Biochemist: The target is the SecY-interacting protein from Idiomarina, possibly just one domain of it.

Target sequence: MLQQKMQQLLTDYVAAYTAQQKVPQAEYVQQWQAPIYQGKGSAESDRIAWQPVRQSSPLNFADLEQALGLVFHADIKRWFQHWYAADLQCTFQQHPLSLLQVQCAEDGERLLANIAGHVLMKRRLKQSETVFIGLSDEHDDLLISVDNQTAEVGLEWIGKPQHEILAQNLVEFIDKLEVNHQIISEIR

Starting binder: NRYFDIFYNILKKYFKDGEDDYKAKKIFDLFTDDKVSLSKEEWKKIIDEFDKIIDEYEEEKKKK

Structural biologist: All structures and binding outcomes here are computed, not measured.

Biochemist: What happens when the binder takes I to M at position 6, F to Y at 7 and F to E at 50?

Structural biologist: The variant ranks far worse. In the binder's first helix, M6 loses the target's I158, while Y7 adds a backbone hydrogen bond with target N114. In its third helix, F50 lies against the target's L120, M121 and R124, whereas E50 only grazes L120. Putting a charge on that largely greasy patch is probably costly.

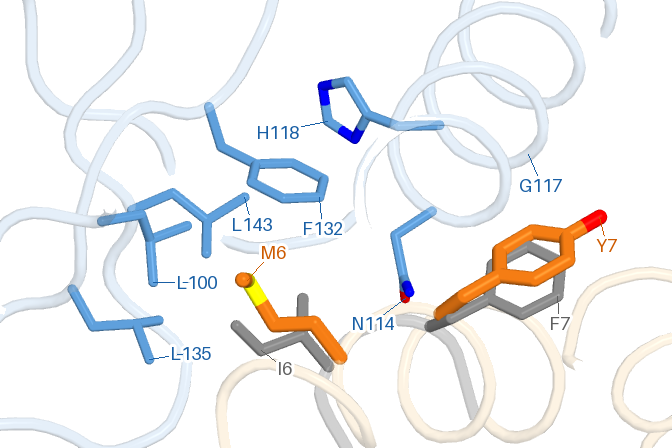
I to M at position 6 and F to Y at 7, with old side chains gray, new ones orange and target residues, including N114, F132 and L135, blue. Here and below, any dashes link polar atoms that lie close in one sampled model; a bond that most other predictions lack is treated as absent in the text.

Biochemist: What about F to V at position 31 and W to A at 43?

Structural biologist: That ranks far worse too. F31, in the binder's second helix, covers the target's A116, G117 and L120; V31 reaches only A113. W43, in the third, spans target D63, L64, A67, L112, A113 and A116, and alanine gives up nearly all of that. Either swap could hurt by leaving nonpolar surface uncovered.

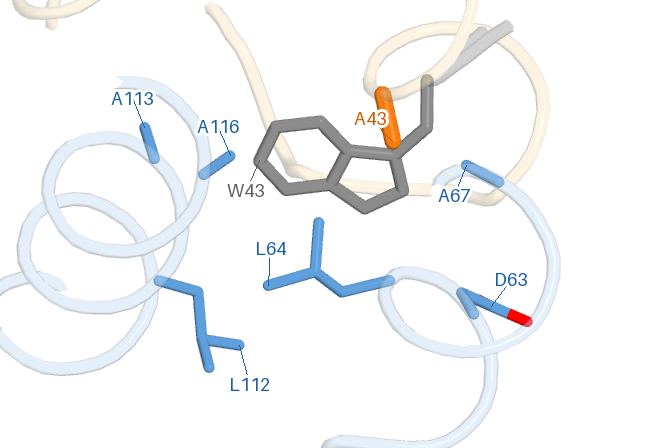
W to A at position 43, with target L64, A67, L112 and A116.

Biochemist: And R to M at position 2, Y to R at 3 and I to L at 6?

Structural biologist: It ranks worse. M2 cannot keep the salt bridge to target D87. R3 gains one with target D107 but loses the ring's contacts with N114 and F132, and L6 also leaves target F132. The new charge pair apparently cannot offset these losses.

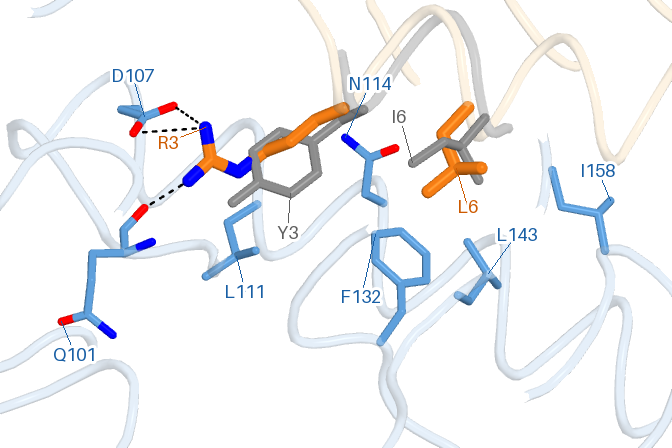
Y to R at position 3 and I to L at 6, with target D107, N114 and F132.

Biochemist: How do K to R at position 13, F to Q at 50 and D to E at 55 fare?

Structural biologist: Far worse than the working design. R13 adds a salt bridge to target D141, and E55 keeps the one to target R124. Q50, though, holds only the target's L120. Glutamine is neutral, so losing the ring may matter even without adding a charge.

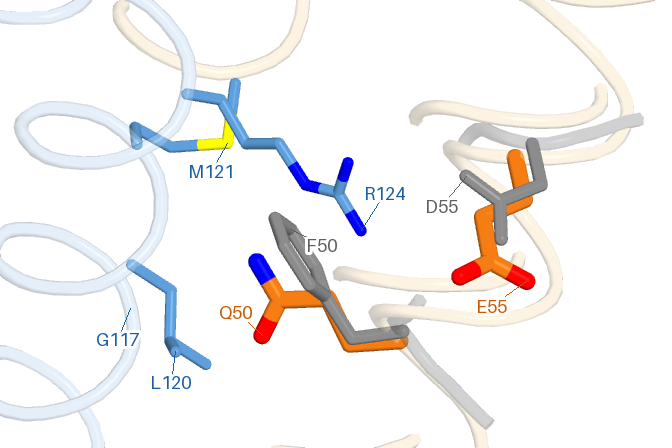
F to Q at position 50 and D to E at 55, with target L120, M121 and R124.

Biochemist: Suppose we take N to W at position 1, L to I at 38 and D to E at 55.

Structural biologist: The ranking gets worse. At the binder's tip, W1 trades a hydrogen bond with target R110 for contact with W32 and R110. Loop position 38 stays peripheral, and this time E55 makes no salt bridge to target R124. The lost polar contacts may contribute.

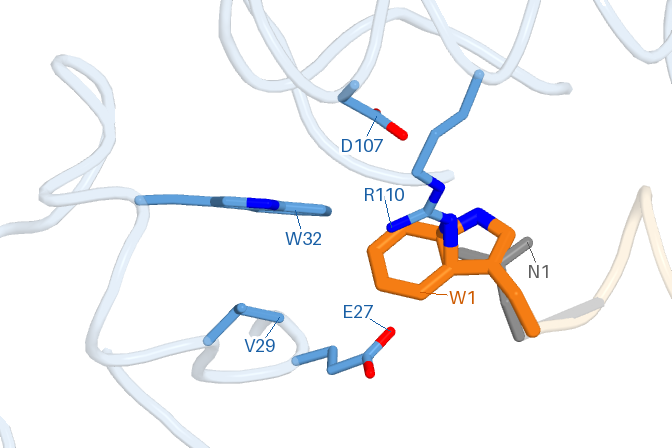
N to W at position 1, with target W32 and R110.

Biochemist: What comes of F to Y at position 31, F to M at 50 and D to K at 55?

Structural biologist: A far worse ranking. Y31 leaves the target's A116, G117 and L120 for A113, perhaps because its hydroxyl fits that nonpolar spot poorly. M50 meets target G117 and L120 but misses M121 and R124, and K55 replaces a salt bridge with a like charge. Any of these could be responsible.

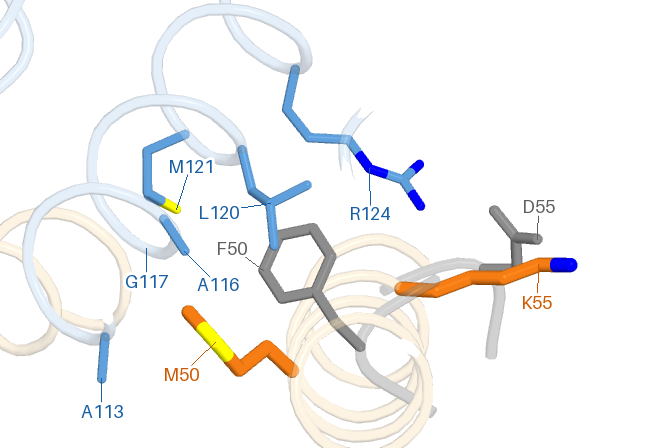
F to M at position 50 and D to K at 55, with target L120, M121 and R124.

Biochemist: Consider I to V at position 10, S to D at 37 and I to S at 54.

Structural biologist: This ranks about the same, so the working design stays. V10 still reaches the target's M121 and I158, and S54 still meets R124. D37 brings a like charge near target E109 but keeps the hydrogen bond, which uses the binder's backbone and needs no particular side chain.

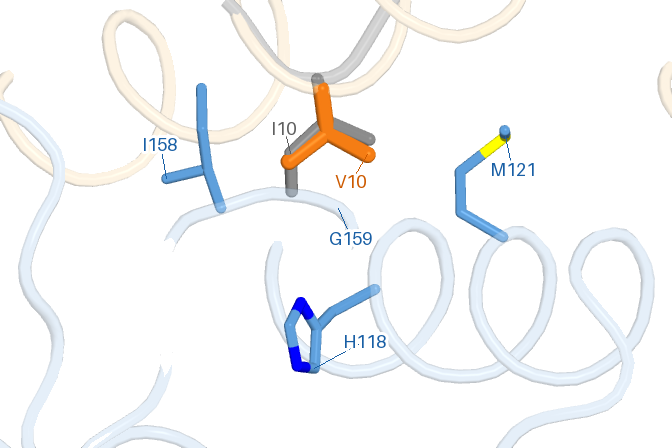
I to V at position 10, with target M121 and I158.

Biochemist: And R to N at position 2 with D to W at 55?

Structural biologist: That pair ranks worse. Neither new side chain settles against the target, so the salt bridges to its D87 and R124 both disappear, along with position 2's contacts with target L100 and L135. Their separate costs are unclear.

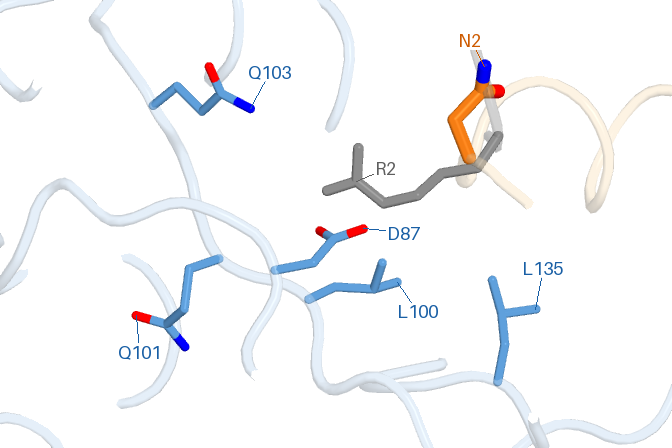
R to N at position 2, with target D87, L100 and L135.

Biochemist: What about K to R at position 13, F to W at 31 and K to V at 40?

Structural biologist: The variant ranks worse, although the new contacts look reasonable. R13 pairs with target D141, V40 adds target D63, and W31 keeps target G117 and L120 while hydrogen bonding to A113's backbone. The larger ring may shift the binder, since its I6 loses target I158 and its F50 loses target R124.

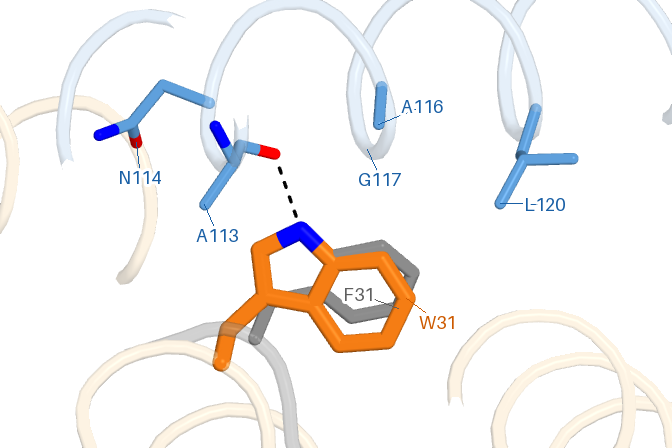
F to W at position 31, with target A113, G117 and L120.

Biochemist: Where do Y to W at position 3, F to Y at 31 and D to E at 55 land?

Structural biologist: They rank far worse. W3 keeps the old contacts and adds hydrogen bonds with target D107 and N114, and E55 still pairs with R124. But Y31 again abandons the target patch around G117, making it a likely suspect, and the binder's I6 loses target L143 and I158.

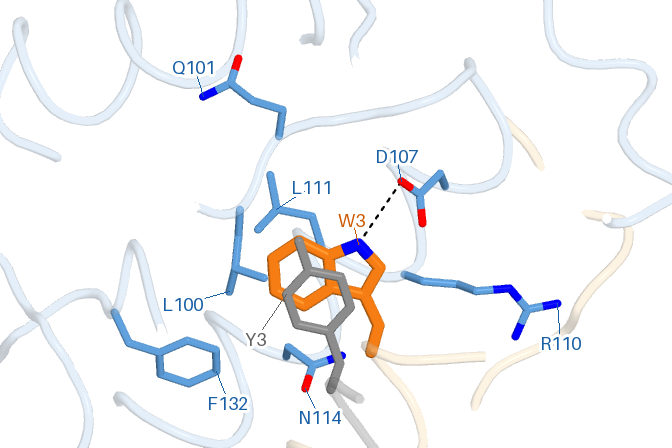
Y to W at position 3, with target D107, L111, N114 and F132.

Biochemist: How about W to F at position 43 and F to E at 50?

Structural biologist: Far worse again. F43 keeps much of tryptophan's footprint, missing the target's A113 and A116. E50 retains only target L120. Every variant replacing F50 has fallen far, which points to that ring, though it never changes alone.

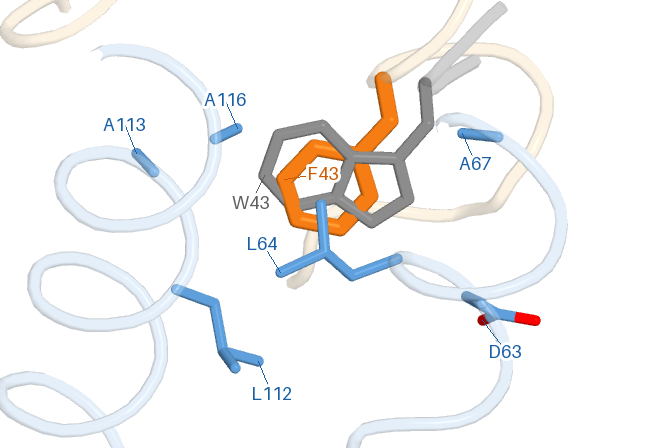
W to F at position 43, with target L64, A67, A113 and A116.

Biochemist: Take R to Q at position 2, Y to F at 14 and L to K at 38.

Structural biologist: The ranking is essentially unchanged, and nothing carries forward. F14 meets the target's M121 and L125 as tyrosine does, and K38 stays peripheral. Q2 keeps only target L135, so the salt bridge to D87 seems dispensable here and may not explain the earlier drops.

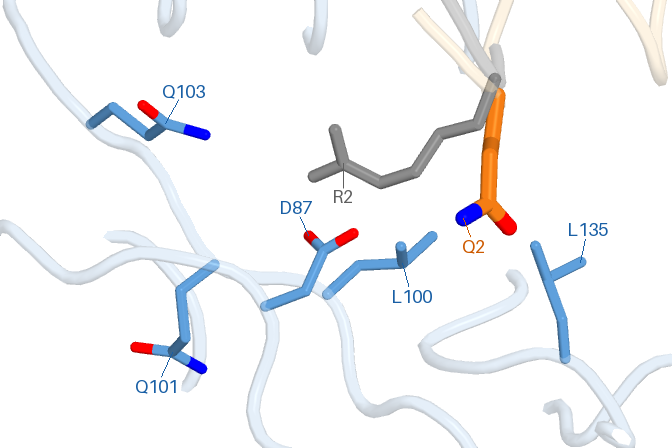
R to Q at position 2, with target D87, L100 and L135.

Biochemist: What do S to Y at position 37 and I to M at 47 do?

Structural biologist: They rank level with the working design, which stays. Y37 keeps the backbone hydrogen bond and leans against target E109. M47 loses target L120 but still meets A67 and L68, so another nonpolar side chain seems acceptable there.

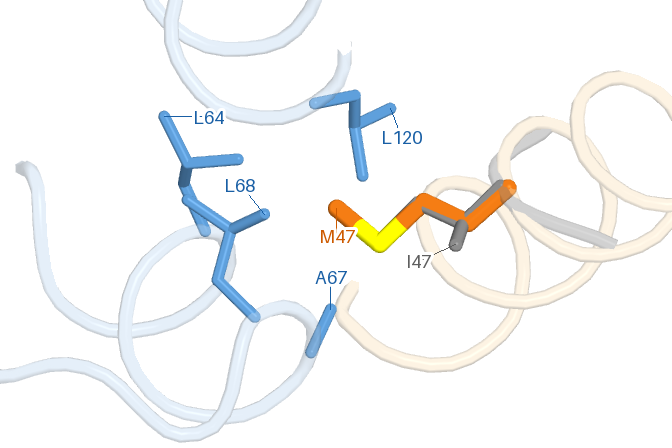
I to M at position 47, with target A67, L68 and L120.

Biochemist: And I to Y at position 6 with F to Y at 31?

Structural biologist: This one ranks far worse. Y6 keeps the target's F132 and L135 but loses L143 and I158, suggesting an awkward fit for a bulky ring. Y31 once more touches only target A113, and the binder's W43 and F50 shed contacts too.

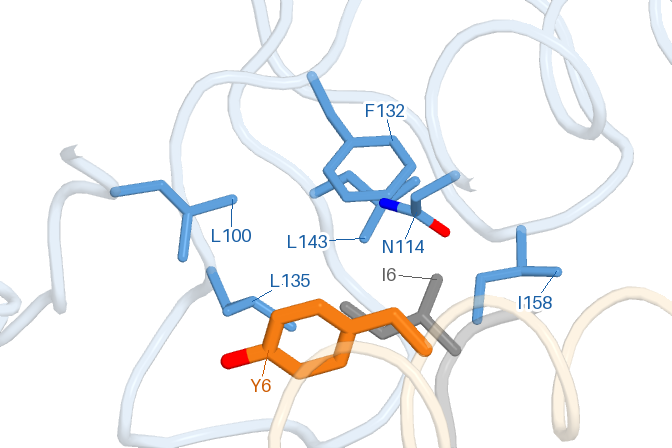
I to Y at position 6, with target F132, L135, L143 and I158.

Biochemist: What happens with Y to F at position 3, I to L at 10 and V to E at 36?

Structural biologist: The variant ranks better and becomes the working design. F3 keeps the target's L100, L111, N114 and F132, L10 keeps M121 and I158, and E36, in a loop, only brushes target E109. Dropping a hydroxyl among mostly nonpolar neighbors could help, but the contacts don't explain the gain.

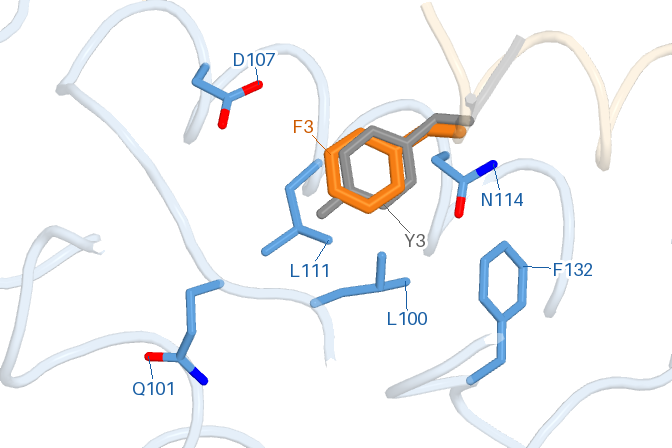
Y to F at position 3, with target L100, L111, N114 and F132.

Biochemist: On that design, what about F to D at position 4 and L to V at 38?

Structural biologist: It ranks better, and both swaps carry forward. F4 merely rests against target R110, whereas D4 forms a salt bridge with it and a hydrogen bond with N114. The binder's R2 also gains a salt bridge to target D107. V38 remains peripheral, so an acid matched to these polar neighbors is the likelier cause.

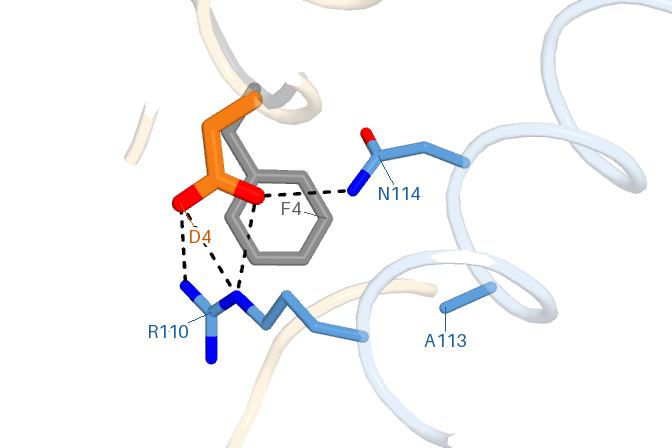
F to D at position 4, with target R110 and N114.

Biochemist: And S to G at position 37 with W to Y at 43?

Structural biologist: That ranks about the same and is not kept. G37 gives up an already faint contact with target E109. Y43 holds only the target's L64 and A67, yet the ranking survives, so a smaller aromatic ring may suffice.

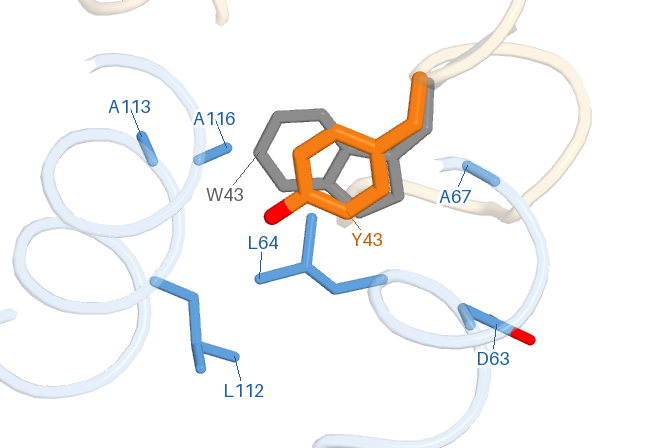
W to Y at position 43, with target L64, A67 and L112.

Biochemist: Which design is best overall?

Structural biologist: The one carrying F3, D4, L10, E36 and V38. It ranks far better than the start, with a confidently predicted interface.

Final binder: NRFDDIFYNLLKKYFKDGEDDYKAKKIFDLFTDDKESVSKEEWKKIIDEFDKIIDEYEEEKKKK

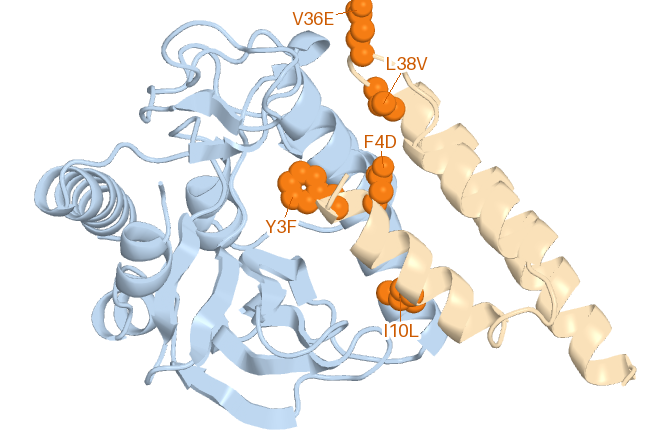
The final complex, with the target pale blue, the binder pale orange and side chains that differ from the start as orange spheres.

Biochemist: So what does this target want from a binder?

Structural biologist: The predictions favor nonpolar coverage with matched charges around it, though grouped swaps make single assignments tentative. They favor phenylalanine at binder positions 31 and 50, over the target helix from A116 to R124, and an aromatic ring at 43, against target L64 and A67. In the binder's first helix, they favor F3 by target L100 and L111, I6 by F132, L135 and L143, and an aliphatic residue at 10 by M121. Around the edge, the favored design has acids at 4, facing target R110, and at 51 and 55, facing R124.

Binder positions 37 and 38 look tolerant. The predictions argue against tyrosine at 31, polar replacements at 50, and stripping the rings from 31 and 43 together. Extra hydrogen bonds or salt bridges rescue none of the variants that disturb those nonpolar contacts.